# Editing a minibinder against a Pseudomonas dual OB domain-containing protein

The target was a dual OB domain-containing protein from Pseudomonas.

Target sequence: MPYTKMLLCLACSQKPGGFCVAGKEFVAGRGAVGWVRPVNTGANSAITLDQRKYPSTYYAVKLDLIRIEFEGEDSTCFQAENHFVTAKRWTLERKFKPEMLQQVVDSPDGLWQTGCDSTRHGLNDRVHERKLAYPTTSLYLIKVGRINTIVETACDTGKKKLRGEFEYCGVTYRLWIKDIQWQKKYASFDDGEYPEDVNFLTISLGVIHTDGYAYKLIAAVY

Starting binder sequence: MDLKDVKEVVEFIDEDGNENIQYFLKSGIYNYEIVKDEKGKVKAVTEEFFDFQTLKFTTTIYPIQ

Predicted starting complex, target first:
Amino acid sequence: MPYTKMLLCLACSQKPGGFCVAGKEFVAGRGAVGWVRPVNTGANSAITLDQRKYPSTYYAVKLDLIRIEFEGEDSTCFQAENHFVTAKRWTLERKFKPEMLQQVVDSPDGLWQTGCDSTRHGLNDRVHERKLAYPTTSLYLIKVGRINTIVETACDTGKKKLRGEFEYCGVTYRLWIKDIQWQKKYASFDDGEYPEDVNFLTISLGVIHTDGYAYKLIAAVY
Amino acid sequence: MDLKDVKEVVEFIDEDGNENIQYFLKSGIYNYEIVKDEKGKVKAVTEEFFDFQTLKFTTTIYPIQ
């Protein structure tokens, strides 16, 4: 039986085949509860651009409160928050200001395993699959004060790559930035580092890649 | 709104330059916004309550001449 959830969208990020959309559910009588990640069935679970399209407005973006119909939980992935969407159009209930995010912030003691799993250009940026519980929490909204945006151009493709460096609970992270609005902001910037004051990040732990690691990603910057 | 139920108050200036006060209650989120025109003159005060019991919004606008 299909069911509807009211989600505050806290991530709208780029991934292969489309988008990662994720948010916190609001339940009548309870307010904000846990995370939900809308997904499709099959090998590529990414949400399409057409699926994000509202009947009466443009497309779903961060800070939208969205009504989405689902048909079931995905129990086959380590990510604890995945629900399969139906074909029903998403509807916008209201847009929120980012200052409300203080009410829905998470307080994990750290962002999964750290200390020895860094890539060459990242820091504390991945978790080997042998270290993952099934299921595990794969989404956090965290309070930070600053981000250092690192713009690099890949010499083999000419494409810009964005990483963000930040501190959380005494640990420094340097992670890929997949937030489509943040990518657009920096699209024309020269390679370099651009520190800024920010308030919140959505951090996600992506699916396991062929190298055996799940990567930590900055899915949204606020 | 009952002030004794307020858990947190946040004051800020939004992207449009409007002053906001948000009151976080167990029962919902109350927002008070001073809306300015393009010249910076106050044109309205808006009160909005997002009710966690019903998940509905109640908005009241007080125009200023």

All structures were computer models, and the effects on binding were predicted from them rather than measured.

## Trial 1: Q22->L and T46->I

With Q22->L and T46->I, the binder was predicted to bind better than the starting design and became the reference, the design to be edited and compared against. On strand 2, glutamine had only grazed target E99 and M100, whereas leucine packed against both, plausibly suiting the nonpolar methionine. Binder F24 and I29 gained contacts on the same helix, while F12 and D14 let go of target K97. Binder position 46 made no steady contact, but neither edit was tested alone.

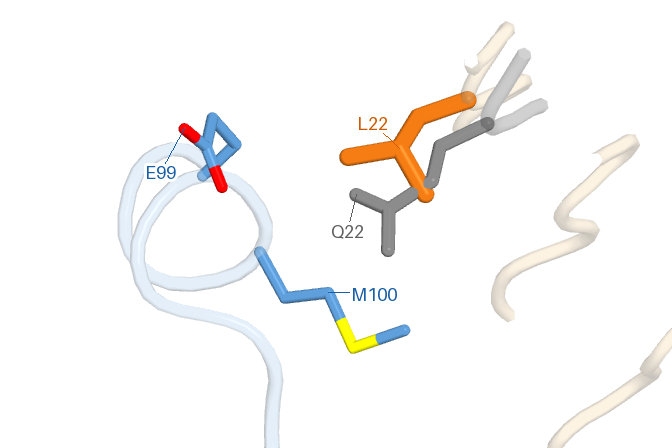
Q22->L is shown with the old side chain in gray, the new one in orange, and target E99 and M100 in blue. In every panel, a dashed line is a polar contact in that particular model; only those that persist from model to model count as bonds in the text.

## Trial 2: N31->Y and F50->V

The variant carrying N31->Y and F50->V was predicted to bind far worse. On strand 4, binder F50 had spanned target F26, L65 and F96, but valine reached only F96. The new tyrosine hydrogen-bonded to target K97 and touched M100, apparently too little to offset the lost hydrophobic packing.

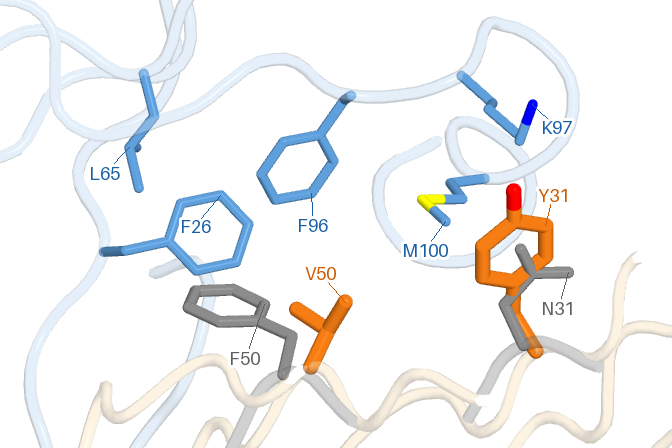
F50->V and N31->Y are shown with target F26, L65, F96, K97 and M100.

## Trial 3: L22->V and F24->L

Combining L22->V with F24->L left predicted binding about the same, and the reference was kept. These smaller strand 2 residues each lost a target partner, E99 for valine and M100 for leucine, and binder F50 lost target L65. New contacts elsewhere, including hydrogen bonds to target K97 and Q103, may have compensated.

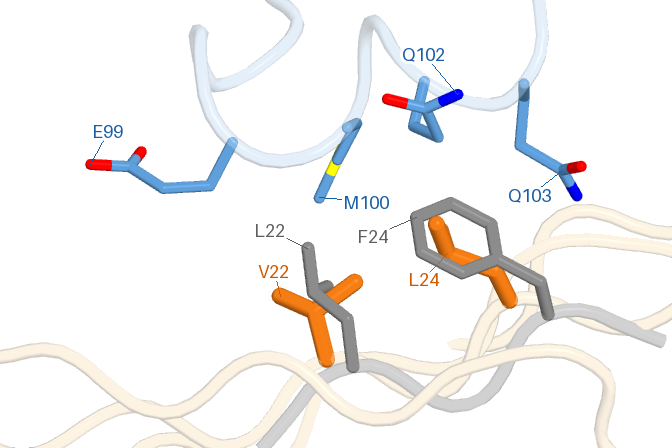
F24->L and L22->V appear beside target E99, M100, Q102 and Q103.

## Trial 4: L25->R and F50->Y

After L25->R and F50->Y, the design was predicted to bind far worse. Binder position 25 only brushed target Q103 with either residue. Tyrosine, like valine earlier, kept target F96 but lost F26 and L65. An aromatic ring alone seemed insufficient, perhaps because the added hydroxyl suited this nonpolar patch poorly.

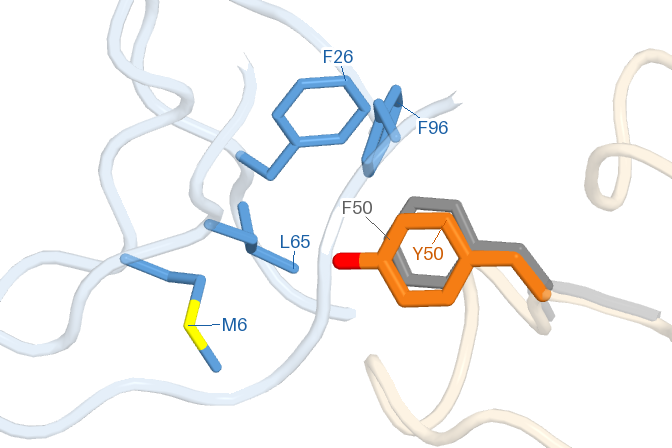
F50->Y is drawn with target M6, F26, L65 and F96.

## Trial 5: E8->D, F50->L and Q53->R

The edits E8->D, F50->L and Q53->R gave a design predicted to bind far worse. Aspartate replaced packing against target Q102 with a hydrogen bond, and arginine preserved the backbone hydrogen bond to target G29. Leucine retained only target F96, suggesting that the patch needed phenylalanine's shape as well as its hydrophobicity.

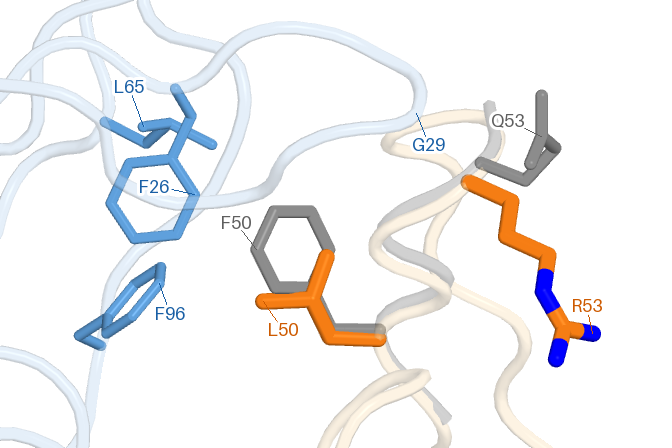
F50->L and Q53->R are shown with target F26, G29, L65 and F96.

## Trial 6: L25->R, Q53->E and L55->V

A binder bearing L25->R, Q53->E and L55->V was predicted to bind worse. All three positions kept their partners, with valine on strand 5 still meeting target M6, F26, V27 and A28. The only contact lost was between binder F57 and target L65. Valine may have filled its site less snugly, but the contacts offered no clear explanation.

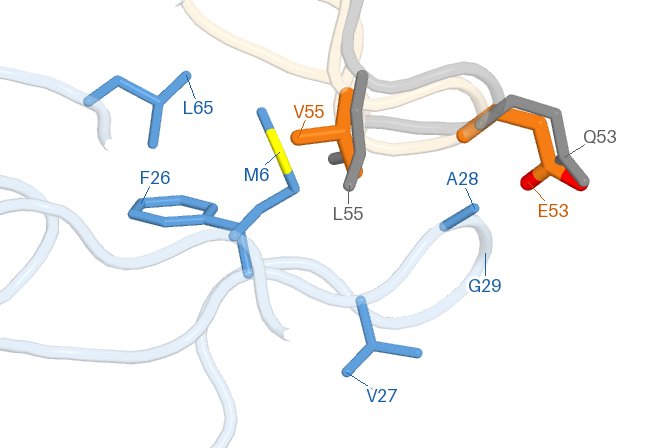
L55->V and Q53->E appear with target M6, F26, V27, A28, G29 and L65.

## Trial 7: E33->Q, L55->K and F57->L

Together, E33->Q, L55->K and F57->L made predicted binding far worse. The variant could not be placed reliably on the target, so its contacts were unknown. The edits removed the charge paired with target K97, put a charge where leucine had met a hydrophobic surface, and removed the ring lying against target L65, R94 and F96. Any of these could have contributed.

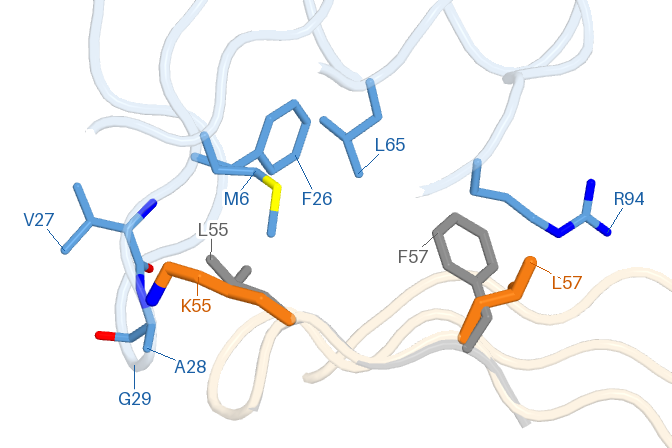
L55->K and F57->L are overlaid on the reference pose near target M6, F26, V27, A28, L65 and R94.

## Trial 8: F57->Y and T59->F

With F57->Y and T59->F on strand 5, the design was predicted to bind far worse. Tyrosine held target R94 and F96 but not L65, and binder position 59 lost its faint contact with target R94. A poorly accommodated hydroxyl or the bulky new neighbour might have been responsible, since the contact changes were modest.

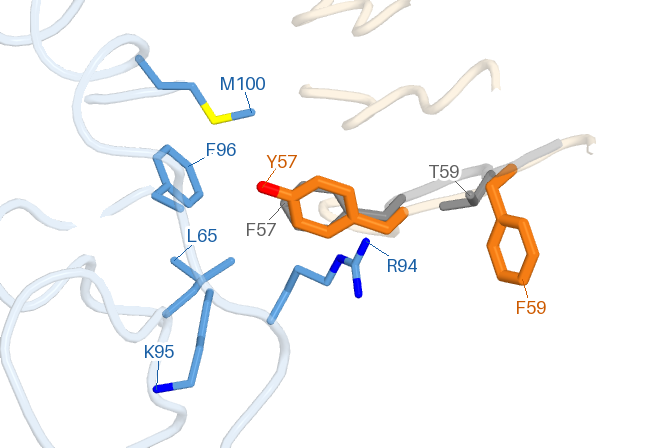
F57->Y and T59->F are drawn with target L65, R94, K95, F96 and M100.

## Trial 9: I29->L, E33->M and Q53->I

The combination of I29->L, E33->M and Q53->I was predicted to bind far worse, and no dependable model of the complex emerged. In the reference, these positions had respectively supplied packing against target M100 and Q103, a salt bridge to K97 and a backbone hydrogen bond to G29. Methionine could not form that salt bridge, but the cause remained unresolved.

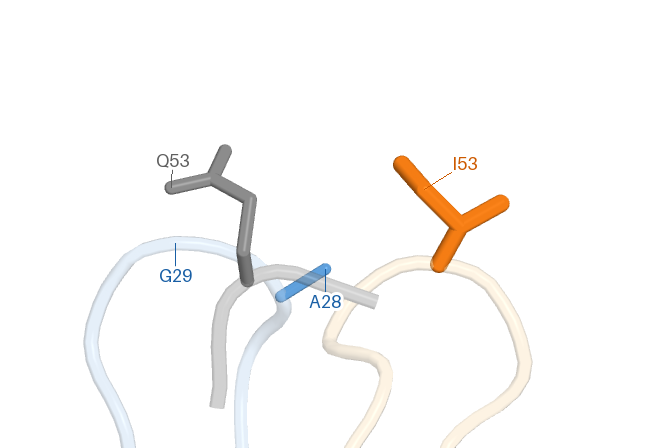
Q53->I is superimposed on the reference pose beside target A28 and G29.

## Trial 10: E8->Y, F12->K and L55->M

Introducing E8->Y, F12->K and L55->M yielded a binder predicted to bind far worse, with an uncertain placement. On strand 1, binder E8 and F12 had rested against target Q102 and E99, while binder L55 had covered the patch around target F26. Disturbing both regions at once may have been costly.

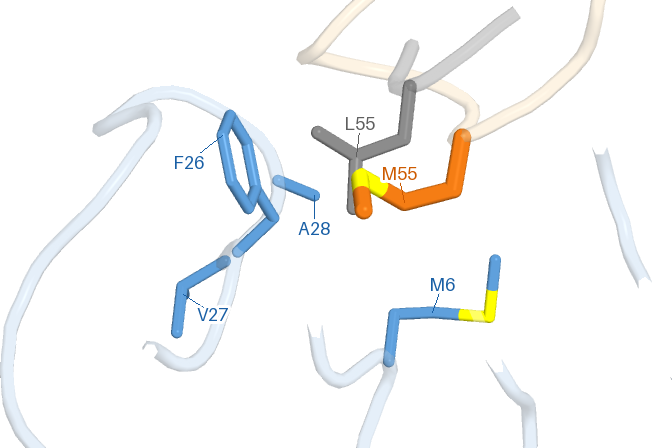
L55->M is shown with target M6, F26, V27 and A28.

## Trial 11: L22->E, E33->Q and F57->Y

Once L22->E, E33->Q and F57->Y were made, predicted binding was far worse. No trustworthy binding arrangement was found. Glutamate in place of leucine might have been repelled by target E99 and matched M100 poorly, although its effect could not be separated from the lost charge at binder position 33 or the hydroxyl at 57.

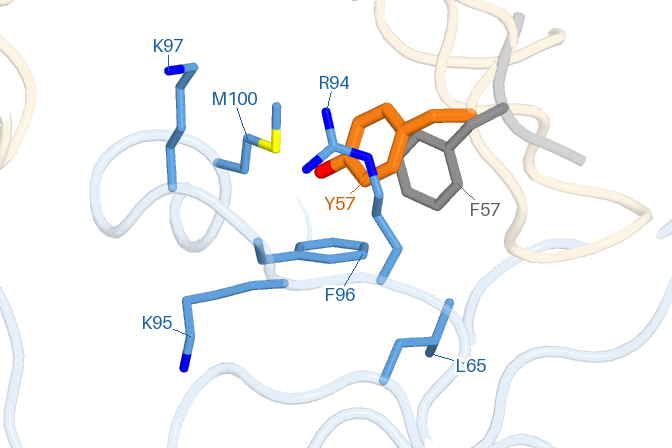
F57->Y is laid onto the reference pose with target L65, R94, K95, F96, K97 and M100.

## Trial 12: N20->H, L22->F and E33->R

The design with N20->H, L22->F and E33->R was predicted to bind far worse. Phenylalanine kept target E99 and M100 and added K97, whereas histidine and arginine found no steady partner. The salt bridge to target K97 disappeared, as did binder F50's contact with target L65. Charge reversal near the lysine, or crowding by the larger ring, could have outweighed the gains.

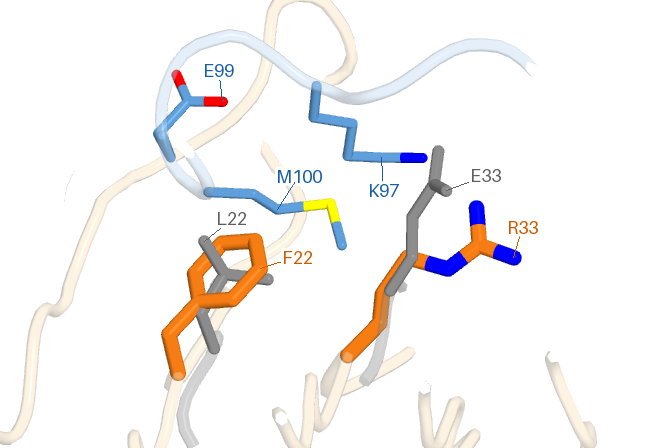
L22->F and E33->R appear beside target K97, E99 and M100.

## Trial 13: E15->K, L25->T and K43->I

The variant carrying E15->K, L25->T and K43->I was predicted to bind better and became the reference. None of the new residues touched the target steadily, so any benefit was presumably indirect. Binder E8 gained a hydrogen bond to target Q102, and binder E48 took over from E33 in pairing with target K97. Binder F52 and F57 lost target F26 and L65, respectively.

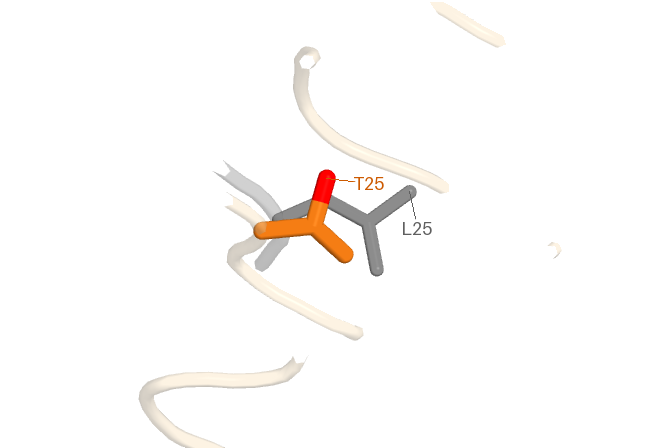
L25->T is shown with no target residue near enough to draw.

## Trial 14: I29->V and F50->H

After I29->V and F50->H, the binder was predicted to bind far worse than the new reference and could not be positioned with confidence. Polar histidine probably matched target F26, L65 and F96 poorly, consistent with the other replacements of binder F50, though the shorter side chain on strand 3 may also have mattered.

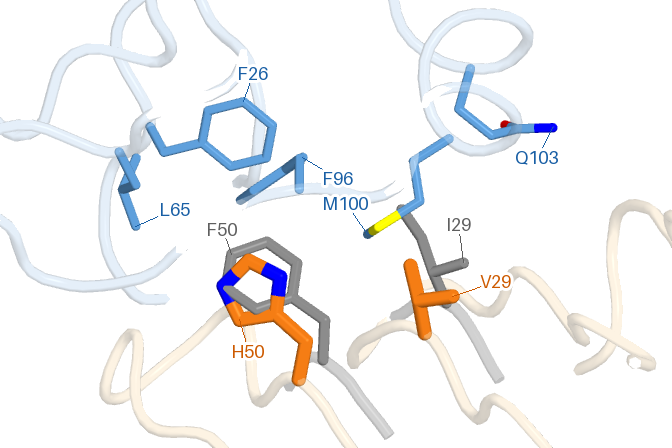
F50->H and I29->V are drawn with target F26, L65, F96, M100 and Q103.

## Trial 15: I13->T, N18->K and E48->D

The edits I13->T, N18->K and E48->D gave a design predicted to bind better, and all three entered the reference. Binder positions 13 and 18 had no stable target contact before or after. On strand 4, the shorter aspartate kept the salt bridge to target R94 and gave up K97, while binder K56 gained packing against target E93. These contacts may have seated the binder better along that target strand, but no edit could be credited individually.

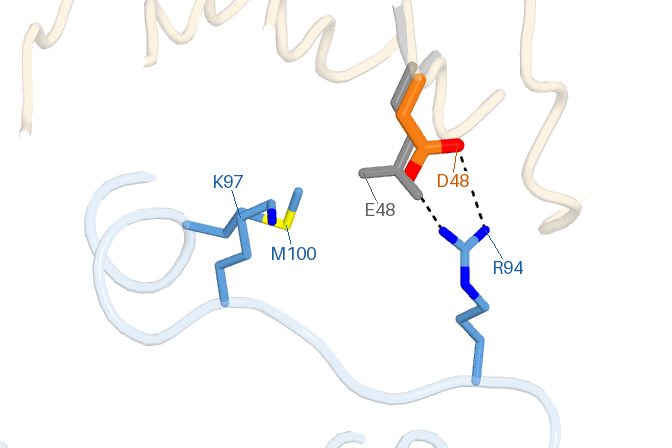
E48->D is shown with target R94, K97 and M100.

## Trial 16: F24->V, I29->F and Q53->L

With F24->V, I29->F and Q53->L, the design was predicted to bind far worse. Valine retained target Q103 but lost M100 and Q102, and binder E8 and L22 also lost packing on that helix. Phenylalanine added target F96 and M100, while binder position 53, by now only skimming the target loop, changed little. The added contacts apparently could not replace those lost along the helix.

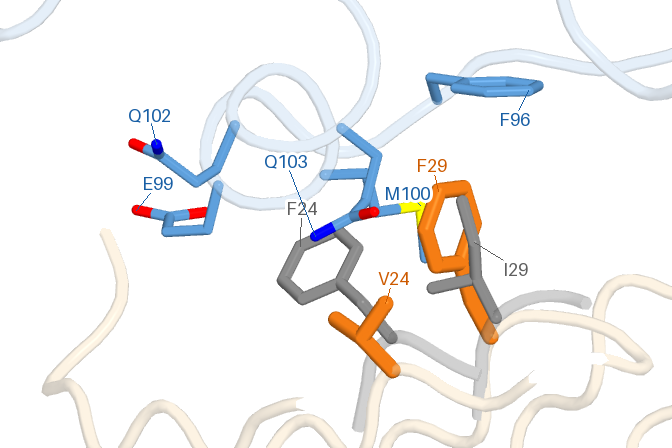
I29->F and F24->V appear with target F96, E99, M100, Q102 and Q103.

## The final design: I13->T, E15->K, N18->K, Q22->L, L25->T, K43->I, T46->I and E48->D

The best design came from trial 15 and carried the edits of trials 1, 13 and 15. It was predicted to bind far better than the start, with a confidently modelled interface.

Final binder sequence: MDLKDVKEVVEFTDKDGKENILYFTKSGIYNYEIVKDEKGKVIAVIEDFFDFQTLKFTTTIYPIQ

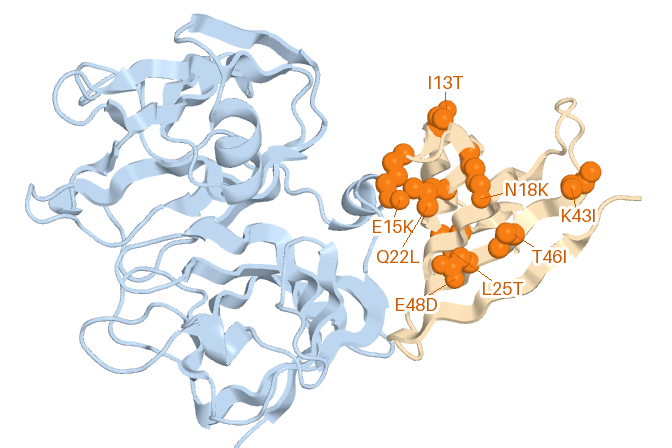
The final complex is shown with the target in pale blue, the binder in pale orange, and side chains that differ from the start as orange spheres.

The predictions favored a hydrophobic centre, with binder F50 against target F26, L65 and F96, binder L55 against target M6 and F26 to A28, and binder F57 against target R94 and F96. Binder F52, never edited, added packing and a backbone hydrogen bond to target G29. The target helix from E99 to Q103 was best served by nonpolar binder residues F12, L22, F24 and I29, with slightly smaller ones tolerated together at 22 and 24. Complementary charges completed the site, pairing binder D48 with target R94 and binder K56 with target E93, while a salt bridge to target K97 appeared dispensable.

Although edits were always tested in groups, the predictions argued against smaller or more polar replacements for binder F50 and F57, against replacing L55 or E33, and against an acid at 22 or valine at 24. Above all, they favored keeping the central hydrophobic packing over trading it for extra contacts at the edge.